# Mutating a minibinder against a Bacteroidales methyltransferase

The target is methylated-DNA--protein-cysteine methyltransferase from Bacteroidales, a DNA repair protein. The site combines strands and loops near its N-terminus with neighboring helices.

Target sequence: MSIFYYSSPVGILEIKSTESHITQLLFKESAKTSSENIPAVMKECIRQLDEYFSGNRKDFTLPLAPEGTTFQCSVWKALQTIPYGQTISYKELAERVEHPKACRAVGTANGRNPIVIIIPCHRVIAANGTLGGYAGGLDIKTILLKLEGIDRF

Starting binder, a helical design of 67 residues: MSVREMREKFRLFLRILFRLLRQARRFERRGDPESLESVRESIIRLFRTFFQRFRQFIREQRRRRQQ

Backbone model:
């Protein structure tokens, strides 16, 4: 397991990886010492994040291994189908995971996303157009949506 | 990439840079040298990424003039 602390325009992100897969990307208040010999998958993740935040990448092509229940993983897989610059509602997300009456459970799984940004939980909003929630706070959610060209929510 | 698109990317570069500089000031004030170093590394990568894109833009404009 390797760890890298990435400073982004939305704050510090702690990235964890195996030799072959990204497993976590989470907001932190401060950085600690990164691993010395980070694997190629981590170097590629850093490169793709640099491109994303500079407006030069819309889609991530990284191998992901988020850890969770079968239901959580199905939600996180469905999130990856939401294109850059688009949003869906929690109801629509529940429909995509074939549990259309489970909006609350889907919302909870969305909020427990272990790989923020790359698994785009920020692209899910409430049906009335309000932001709902976000693990890093609504200020960060707003910034990410604006970066992607979404100014009306 | 058009001149308008390059201008938009420069404006984004500046917004990101200002956000990172504000973070650097905050970490400096509270005495958090590891976070400050992480921010400094990101600023260096930001400049590298922007100038790589800018060089590509210049090469594309030169090619268009030669056609």
């Amino acid at each position: 397991m390797s760890i890298f602390y990435y400073s982004s325009p939305v704050g510090i992100l702690e990235i964890k990886s195996t030799e072959s897969h990204i497993t976590q990307l989470l907001f932190k208040e401060s950085a600690k010492t990164s691993s010395e010999n980070i694997p190629a998958v981590m170097k590629e993740c850093i490169r793709q994040l640099d491109e994303y935040f500079s407006g030069n990448r819309k889609d991530f092509t990284l191998p992901l291994a988020p850890e969770g229940t079968t239901f959580q993983c199905s939600v996180w897989k469905a999130l990856q189908t939401i294109p850059y610059g688009q949003t869906i509602s929690y109801k629509e997300l529940a429909e995509r995971v074939e549990h259309p009456k489970a909006c609350r459970a889907v919302g909870t799984a969305n909020g427990r996303n272990p790989i923020v940004i790359i698994i785009p939980c920020h692209r899910v909003i409430a049906a009335n157009g309000t932001l709902g929630g976000y693990a890093g706070g609504l200020d960060i959610k707003t910034i990410l949506l604006k970066l992607e060209g979404i100014d009306r929510f | 990439m058009s001149v308008r698109e390059m201008r938009e990317k420069f404006r984004l570069f500046l917004r990101i840079l200002f956000r990172l500089l504000r973070q650097a000031r905050r970490f400096e004030r509270r005495g958090d040298p590891e976070s400050l170093e992480s921010v400094r590394e990101s600023i260096i990568r930001l400049f590298r990424t922007f100038f790589q894109r800018f060089r590509q833009f210049i090469r594309e404009q030169r090619r268009r003039r030669q056609q």

All structures and binding changes here are computed, and none is confirmed by measurement. Mutations are always in the binder, and each mutant is compared with the baseline, the best design so far.

## Glu34 to Leu, Ser38 to Ile, Arg53 to Asp

Glu34 touches target Lys32 and hydrogen-bonds to Thr33, Ser38 bonds to target Tyr5 and Ser7, and Arg53 rests on target Asn56. Do these mutations compromise binding?

Yes, predicted binding is severely compromised. Leu34 and Ile38 only pack, while Asp53 bonds to target Asn56. Lost hydrogen bonds at 34 and 38 may contribute, but no mutation is isolated.

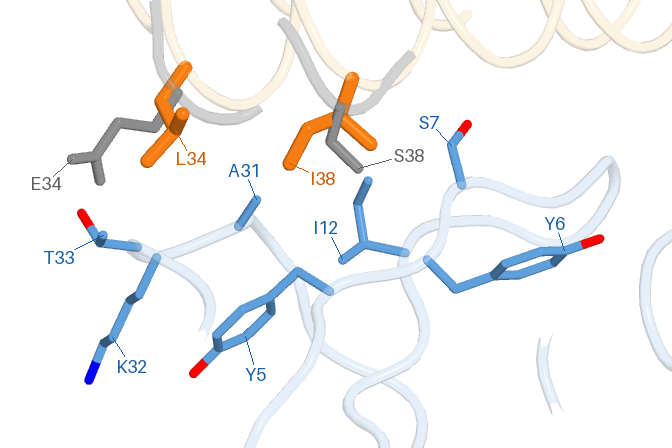
Ser38 to Ile and Glu34 to Leu (old side chains gray, new orange) near target Tyr5, Ser7, Lys32 and Thr33 (blue). Dashes in these pictures mark polar contacts in a single prediction; a bond that most other predictions lack is treated as absent in the text.

## Leu20 to His, Phe27 to Trp, Ser42 to Tyr

Leu20 touches target Ser8, Phe27 lies against target Ile12, and Ser42 bonds to the backbone of target Ser7. Following these mutations, how does the binder compare with the baseline?

It is predicted to bind far worse. No reliable binding arrangement emerges, perhaps because the new rings crowd the target's strands.

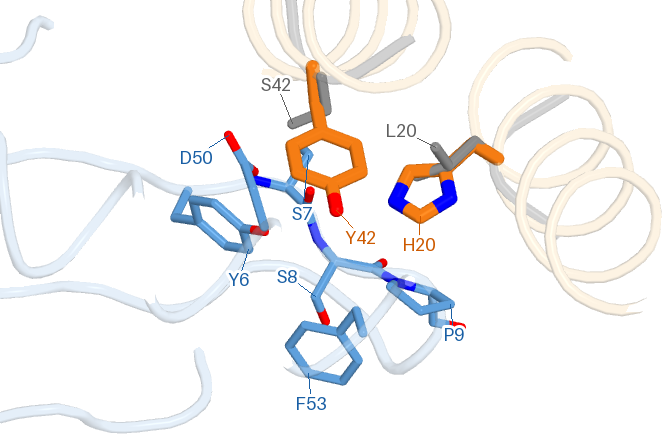
Leu20 to His and Ser42 to Tyr, overlaid on the earlier pose near target Ser7 and Ser8.

## Ile16 to Val

Ile16, in the first helix, sits against target Pro9. Is the binder improved by this mutation?

It appears so: predicted binding strengthens, and this mutant becomes the baseline. Valine keeps the Pro9 contact, while binder Arg53 leaves target Asn56. The smaller side chain may fit more comfortably, though the contacts don't explain the gain.

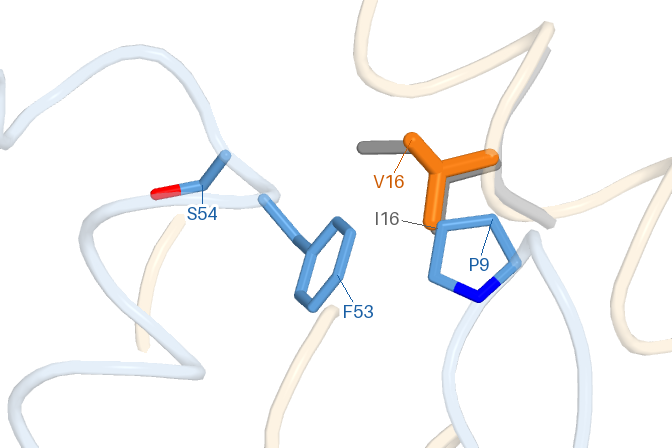
Ile16 to Val beside target Pro9.

## Ser38 to Thr

Ser38, in the second helix, hydrogen-bonds to target Ser7 and the Tyr5 backbone. Does threonine compromise binding?

No, predicted binding is intact, and the baseline stays. Thr38 packs along target Tyr5, Tyr6 and Ser7, apparently an even trade for the hydrogen bonds.

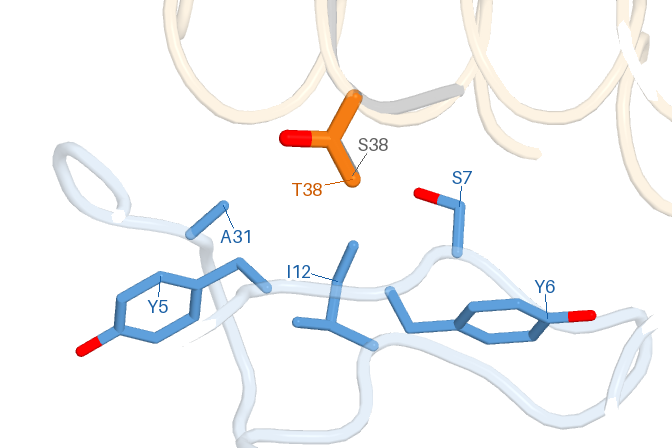
Ser38 to Thr beside target Tyr5, Tyr6 and Ser7.

## Arg30 to Tyr

Arg30 hydrogen-bonds to the backbone of target Glu29. With tyrosine here, how does the binder compare?

It binds worse in the model. Tyr30 finds no lasting contact, suggesting that arginine's reach or charge suits this acidic loop residue better.

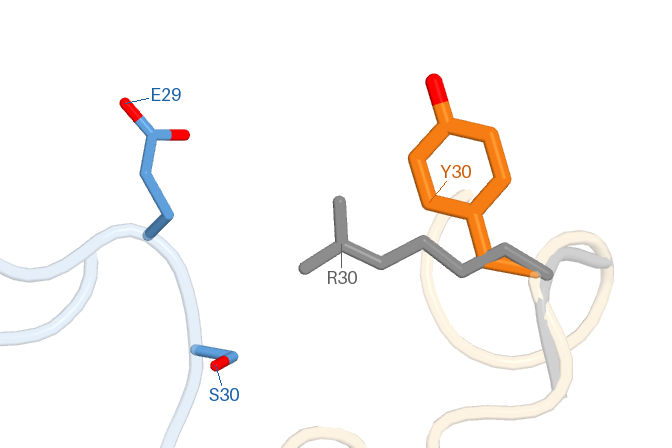
Arg30 to Tyr near target Glu29 and Ser30.

## Ser38 to Val, Leu46 to Gln

Ser38 bonds to target Tyr5 and Ser7, while Leu46 has no consistent partner. Is the binder improved by this pair?

The prediction says so, and both mutations enter the baseline. Val38 nestles against target Tyr5, Tyr6, Ser7 and Ala31, and Gln46 bonds to the backbone of target Asp50. Either the packing or the new hydrogen bond could be responsible.

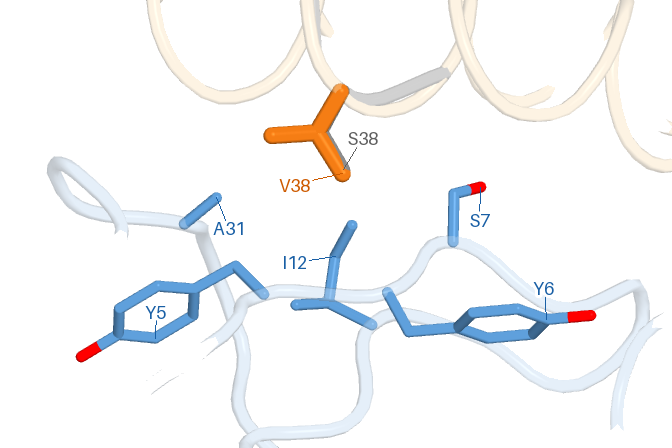
Ser38 to Val among target Tyr5, Tyr6, Ser7 and Ala31.

## Arg15 to Phe, Gln23 to Met, Thr49 to Val

Arg15 makes no steady contact, Gln23 bonds to target Ser7 and Ser8, and Thr49 grazes target Asp50, Ser54 and Asn56. Do these mutations compromise binding?

They don't; they strengthen predicted binding, and all three are carried forward. Phe15 covers target Ile143 and Leu147, Met23 lies over target Pro9, Gly11 and Ile12, and Val49 meets target Ser54. Together they probably bury more nonpolar surface.

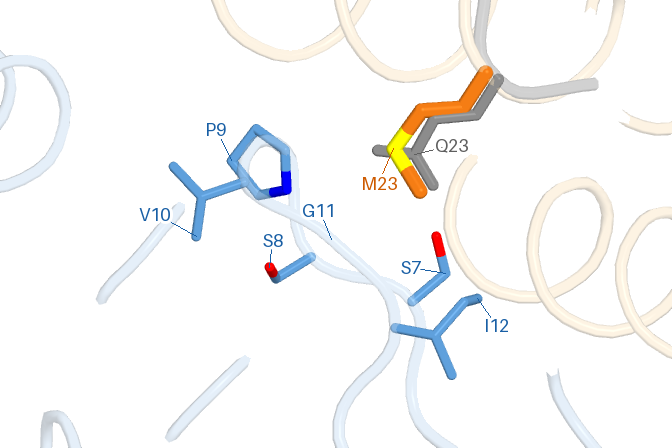
Gln23 to Met beside target Pro9, Gly11 and Ile12.

## Val16 to Thr, Met23 to Lys, Arg45 to Lys

Val16 and Met23 both touch target Pro9. Arg45 packs against target Tyr6 and Ile46 and forms a salt bridge with Asp50. How does this mutant compare with the baseline?

Its computed binding is much weaker, and the binder shifts. Thr16 moves to target Val10, and Lys23 pairs with target Glu29. Lys45 keeps the salt bridge but loses Tyr6 and Ile46, so retaining that charge is not enough in this combination.

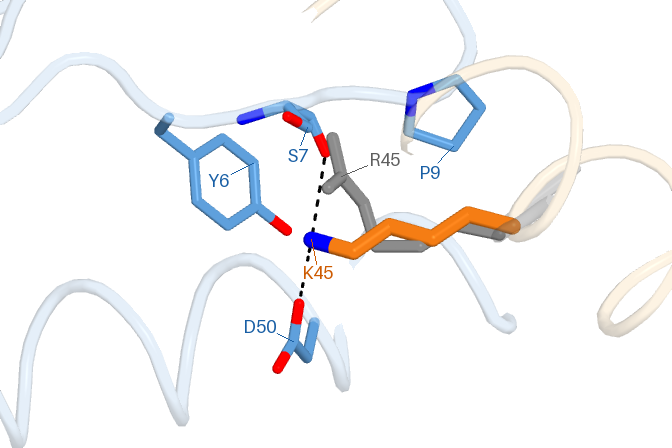
Arg45 to Lys near target Tyr6, Ser7 and Asp50, with the old binder overlaid on the new pose.

## Phe15 to Trp, Arg45 to Gln

Phe15 covers target Ile143 and Leu147, and Arg45 pairs with target Asp50. Is the binder improved by these mutations?

It appears not; predicted binding worsens sharply. The binder moves, with Trp15 against target Asp139, Thr142, Ile143 and Lys146, and Gln45 left without a steady partner. The lost salt bridge is a plausible cause, though tryptophan's bulk could contribute.

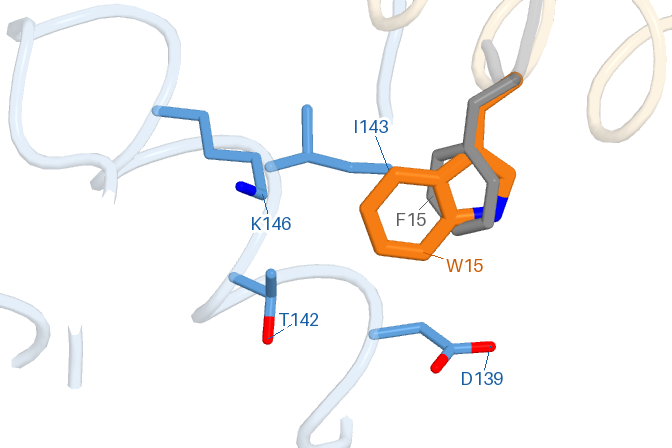
Phe15 to Trp near target Asp139, Thr142, Ile143 and Lys146, with the old binder overlaid on the new pose.

## Arg45 to Glu, Gln46 to Met

Arg45 engages the side chain of target Asp50, and Gln46 its backbone. Does replacing both compromise binding?

Yes, heavily, according to the model, which finds no convincing pose. Glutamate would likely repel Asp50, and methionine cannot supply glutamine's hydrogen bond.

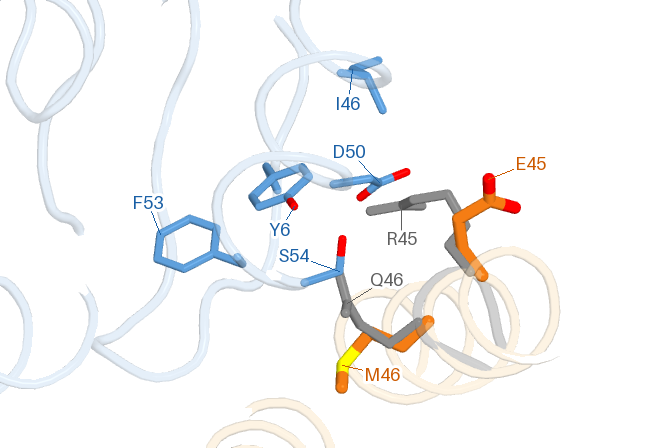
Arg45 to Glu and Gln46 to Met, overlaid on the earlier pose near target Tyr6, Ile46 and Asp50.

## Ser42 to Gly, Arg53 to Gln

Ser42 hydrogen-bonds to target Ser7, and Arg53 now bonds to target Asn56. Following these mutations, how does the binder compare?

It is expected to bind comparably, so the baseline stands. Gly42 only brushes target Ser7, and Gln53 still packs against target Asn56. Neither hydrogen bond seems essential.

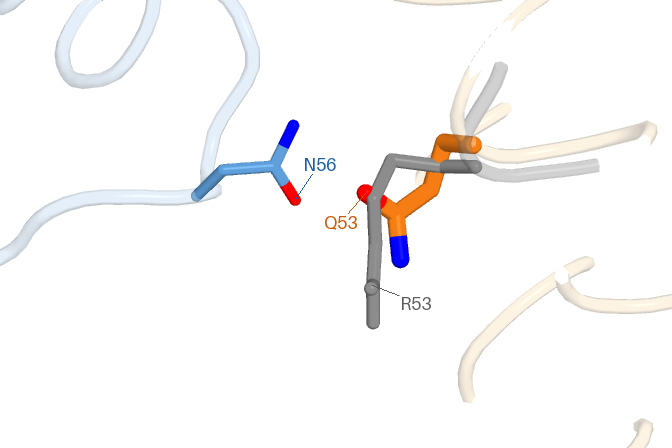
Arg53 to Gln beside target Asn56.

## Arg45 to Gln

Arg45 spans target Tyr6, Ile46 and Asp50. Is the binder improved by this mutation alone?

No, predicted binding falls steeply. Gln45 barely reaches target Ser7, and the binder slides, pulling Lys9 from target Gly55 and Phe15 from target Leu147. One mutation suffices for this, suggesting that arginine's charge and long side chain anchor the whole pose.

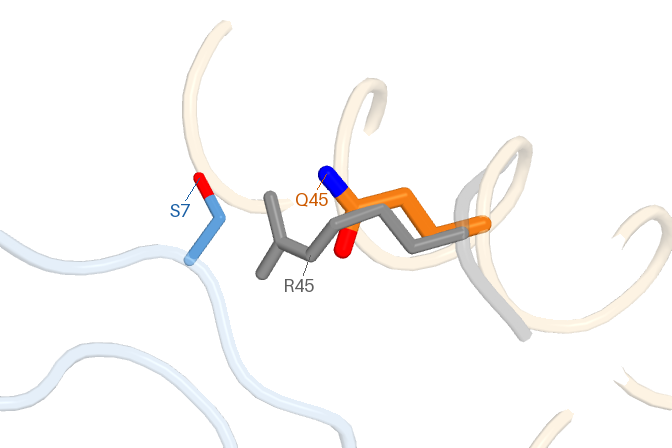
Arg45 to Gln near target Ser7, with the old binder overlaid on the new pose.

## Leu12 to Ser, Arg45 to Phe, Gln46 to Ile

Leu12 touches target Ser54, while Arg45 and Gln46 hold target Asp50. Do these mutations compromise binding?

Yes, the predicted loss is large. In a displaced pose, Phe45 and Ile46 gather on target Pro9, and Ser12 grazes target Lys146. This new nonpolar packing apparently cannot make up for the lost contacts.

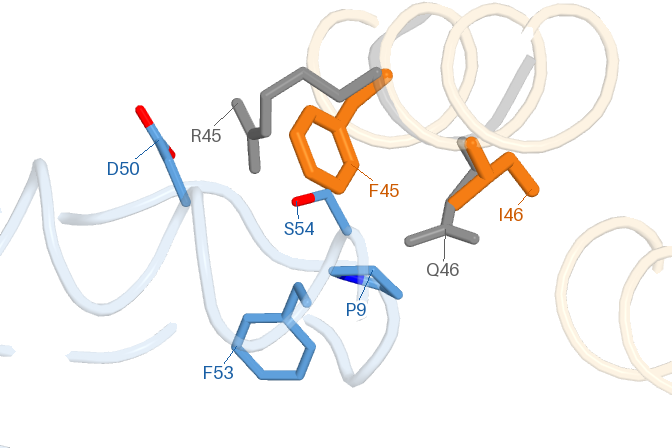
Arg45 to Phe and Gln46 to Ile near target Pro9, Asp50 and Phe53, with the old binder overlaid on the new pose.

## Lys9 to Arg

Lys9 hydrogen-bonds to target Asn56 and the Gly55 backbone. With arginine here, how does the binder compare?

Modelled binding is comparable, and Lys9 stays. Arg9 makes the same bonds, so either long donor seems to suit this loop.

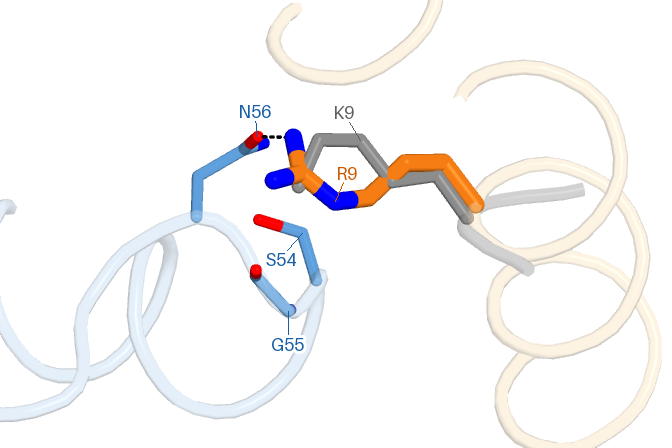
Lys9 to Arg beside target Gly55 and Asn56.

## Leu20 to Phe

Leu20 rests on target Ser7 and Ser8. Is the binder improved by phenylalanine?

It appears not; predicted binding hardly changes. Phe20 also reaches target Pro9, but Met23 loses target Ile12 and Phe27 loses target Ser30, possibly canceling the gain.

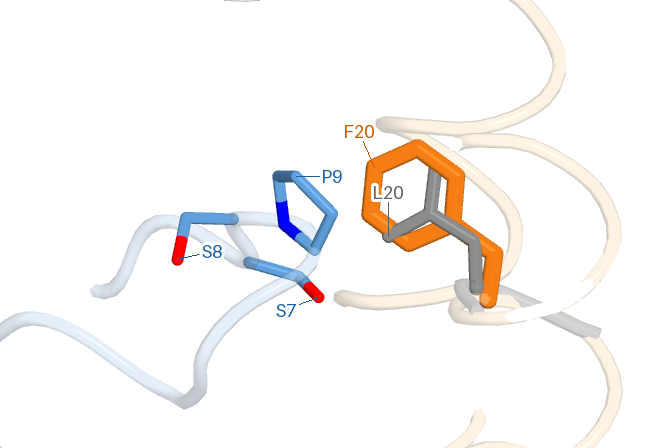
Leu20 to Phe beside target Ser7, Ser8 and Pro9.

## Val38 to Ala, Gln46 to His, Gln52 to Asp

Val38 packs on target Tyr5, Tyr6, Ser7 and Ala31, Gln46 bonds to target Asp50, and Gln52 has no regular partner. Do these mutations compromise binding?

No, computed binding holds, and the baseline is unchanged. Ala38 makes only light contact, His46 leans on target Ser54, and Asp52 stays free. Positions 38 and 46 evidently allow some variation.

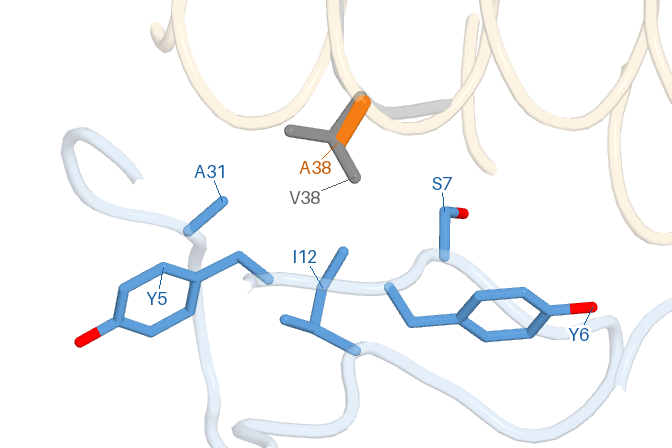
Val38 to Ala near target Tyr5, Ser7 and Ala31.

## Arg19 to Lys, Arg45 to Trp

Arg19 bonds to the backbone of target Pro9 and touches Ile143, while Arg45 pairs with target Asp50. How does this mutant compare with the baseline?

It is predicted to bind far worse, with no dependable pose. Tryptophan cannot form the salt bridge, which may be explanation enough; the effect of Lys19 is unresolved.

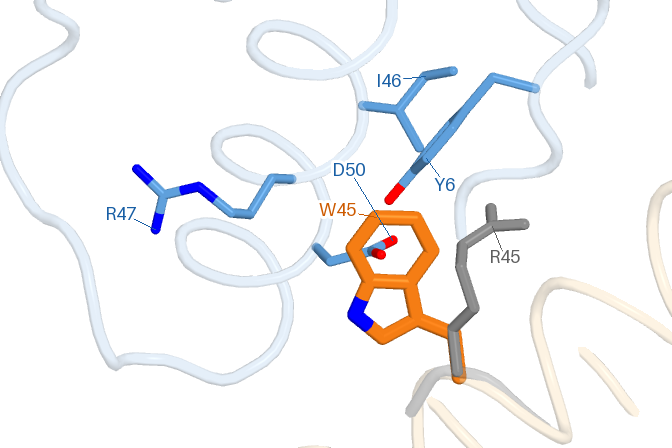
Arg45 to Trp, overlaid on the earlier pose near target Tyr6, Ile46, Arg47 and Asp50.

## Val39 to Thr, Gln46 to His

Val39 touches target Ser7, and Gln46 bonds to the backbone of target Asp50. Is the binder improved by this pair?

Apparently not; the prediction is about level. Thr39 adds a hydrogen bond to target Ser7, and His46 again trades Asp50 for target Ser54, perhaps a balanced exchange.

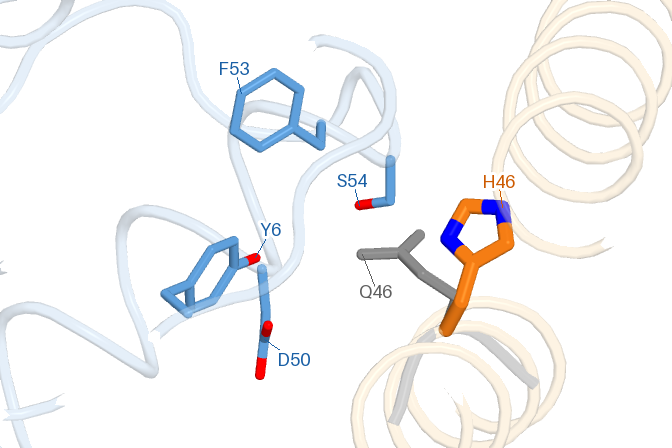
Gln46 to His near target Asp50 and Ser54.

## Phe15 to Tyr, Glu34 to Asp, Arg45 to Asn

Phe15 covers target Ile143 and Leu147, Glu34 bonds to target Thr33, and Arg45 pairs with target Asp50. Do these mutations compromise binding?

Yes, predicted binding drops greatly. Tyr15 keeps only Ile143, Asp34 skims the loop, and Asn45 has no steady contact. The binder shifts much as it does with glutamine alone at 45, pointing to arginine's loss as a likely cause.

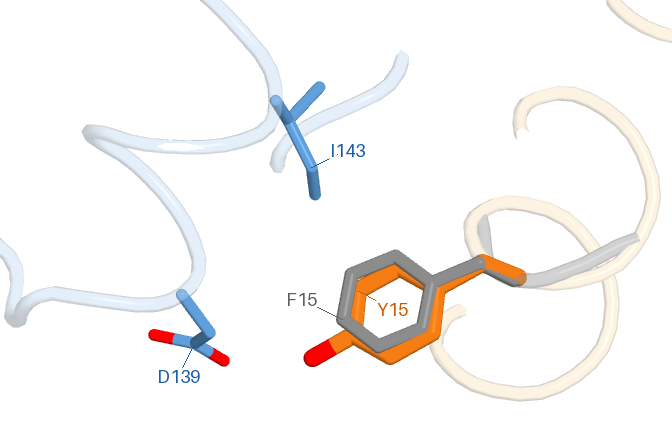
Phe15 to Tyr near target Asp139 and Ile143, with the old binder overlaid on the new pose.

## The resulting design

The best design carries Arg15 to Phe, Ile16 to Val, Gln23 to Met, Ser38 to Val, Leu46 to Gln and Thr49 to Val. It is predicted to bind far better than the start, with a confidently modelled interface.

Its sequence: MSVREMREKFRLFLFVLFRLLRMARRFERRGDPESLEVVRESIIRQFRVFFQRFRQFIREQRRRRQQ

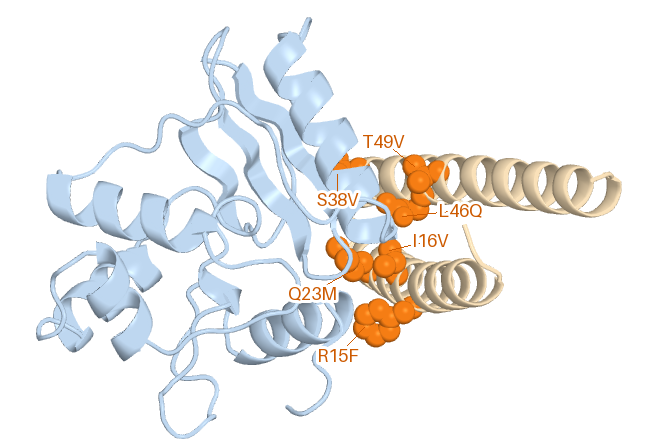
The whole complex, target pale blue and binder pale orange, with side chains that differ from the start as orange spheres.

## What this target wants

Above all, the predictions favor arginine at binder position 45, packed against target Tyr6 and Ile46 and paired with Asp50. Every mutant lacking it fares far worse, although only glutamine is tested alone.

They also favor nonpolar side chains along the first helix: Phe15 on target Ile143 and Leu147, Val16 on target Pro9, and Met23 over target Pro9, Gly11 and Ile12. Of these, only Val16 is shown to help by itself. Position 20 accepts leucine or phenylalanine.

Around that core, the predictions support lysine or arginine at 9 for target Gly55 and Asn56, a small residue at 38 against the target strand, and glutamine or histidine at 46. They argue against replacing Arg45, putting tyrosine in place of Arg30 and, less certainly, adding several bulky rings along the target's strands at once.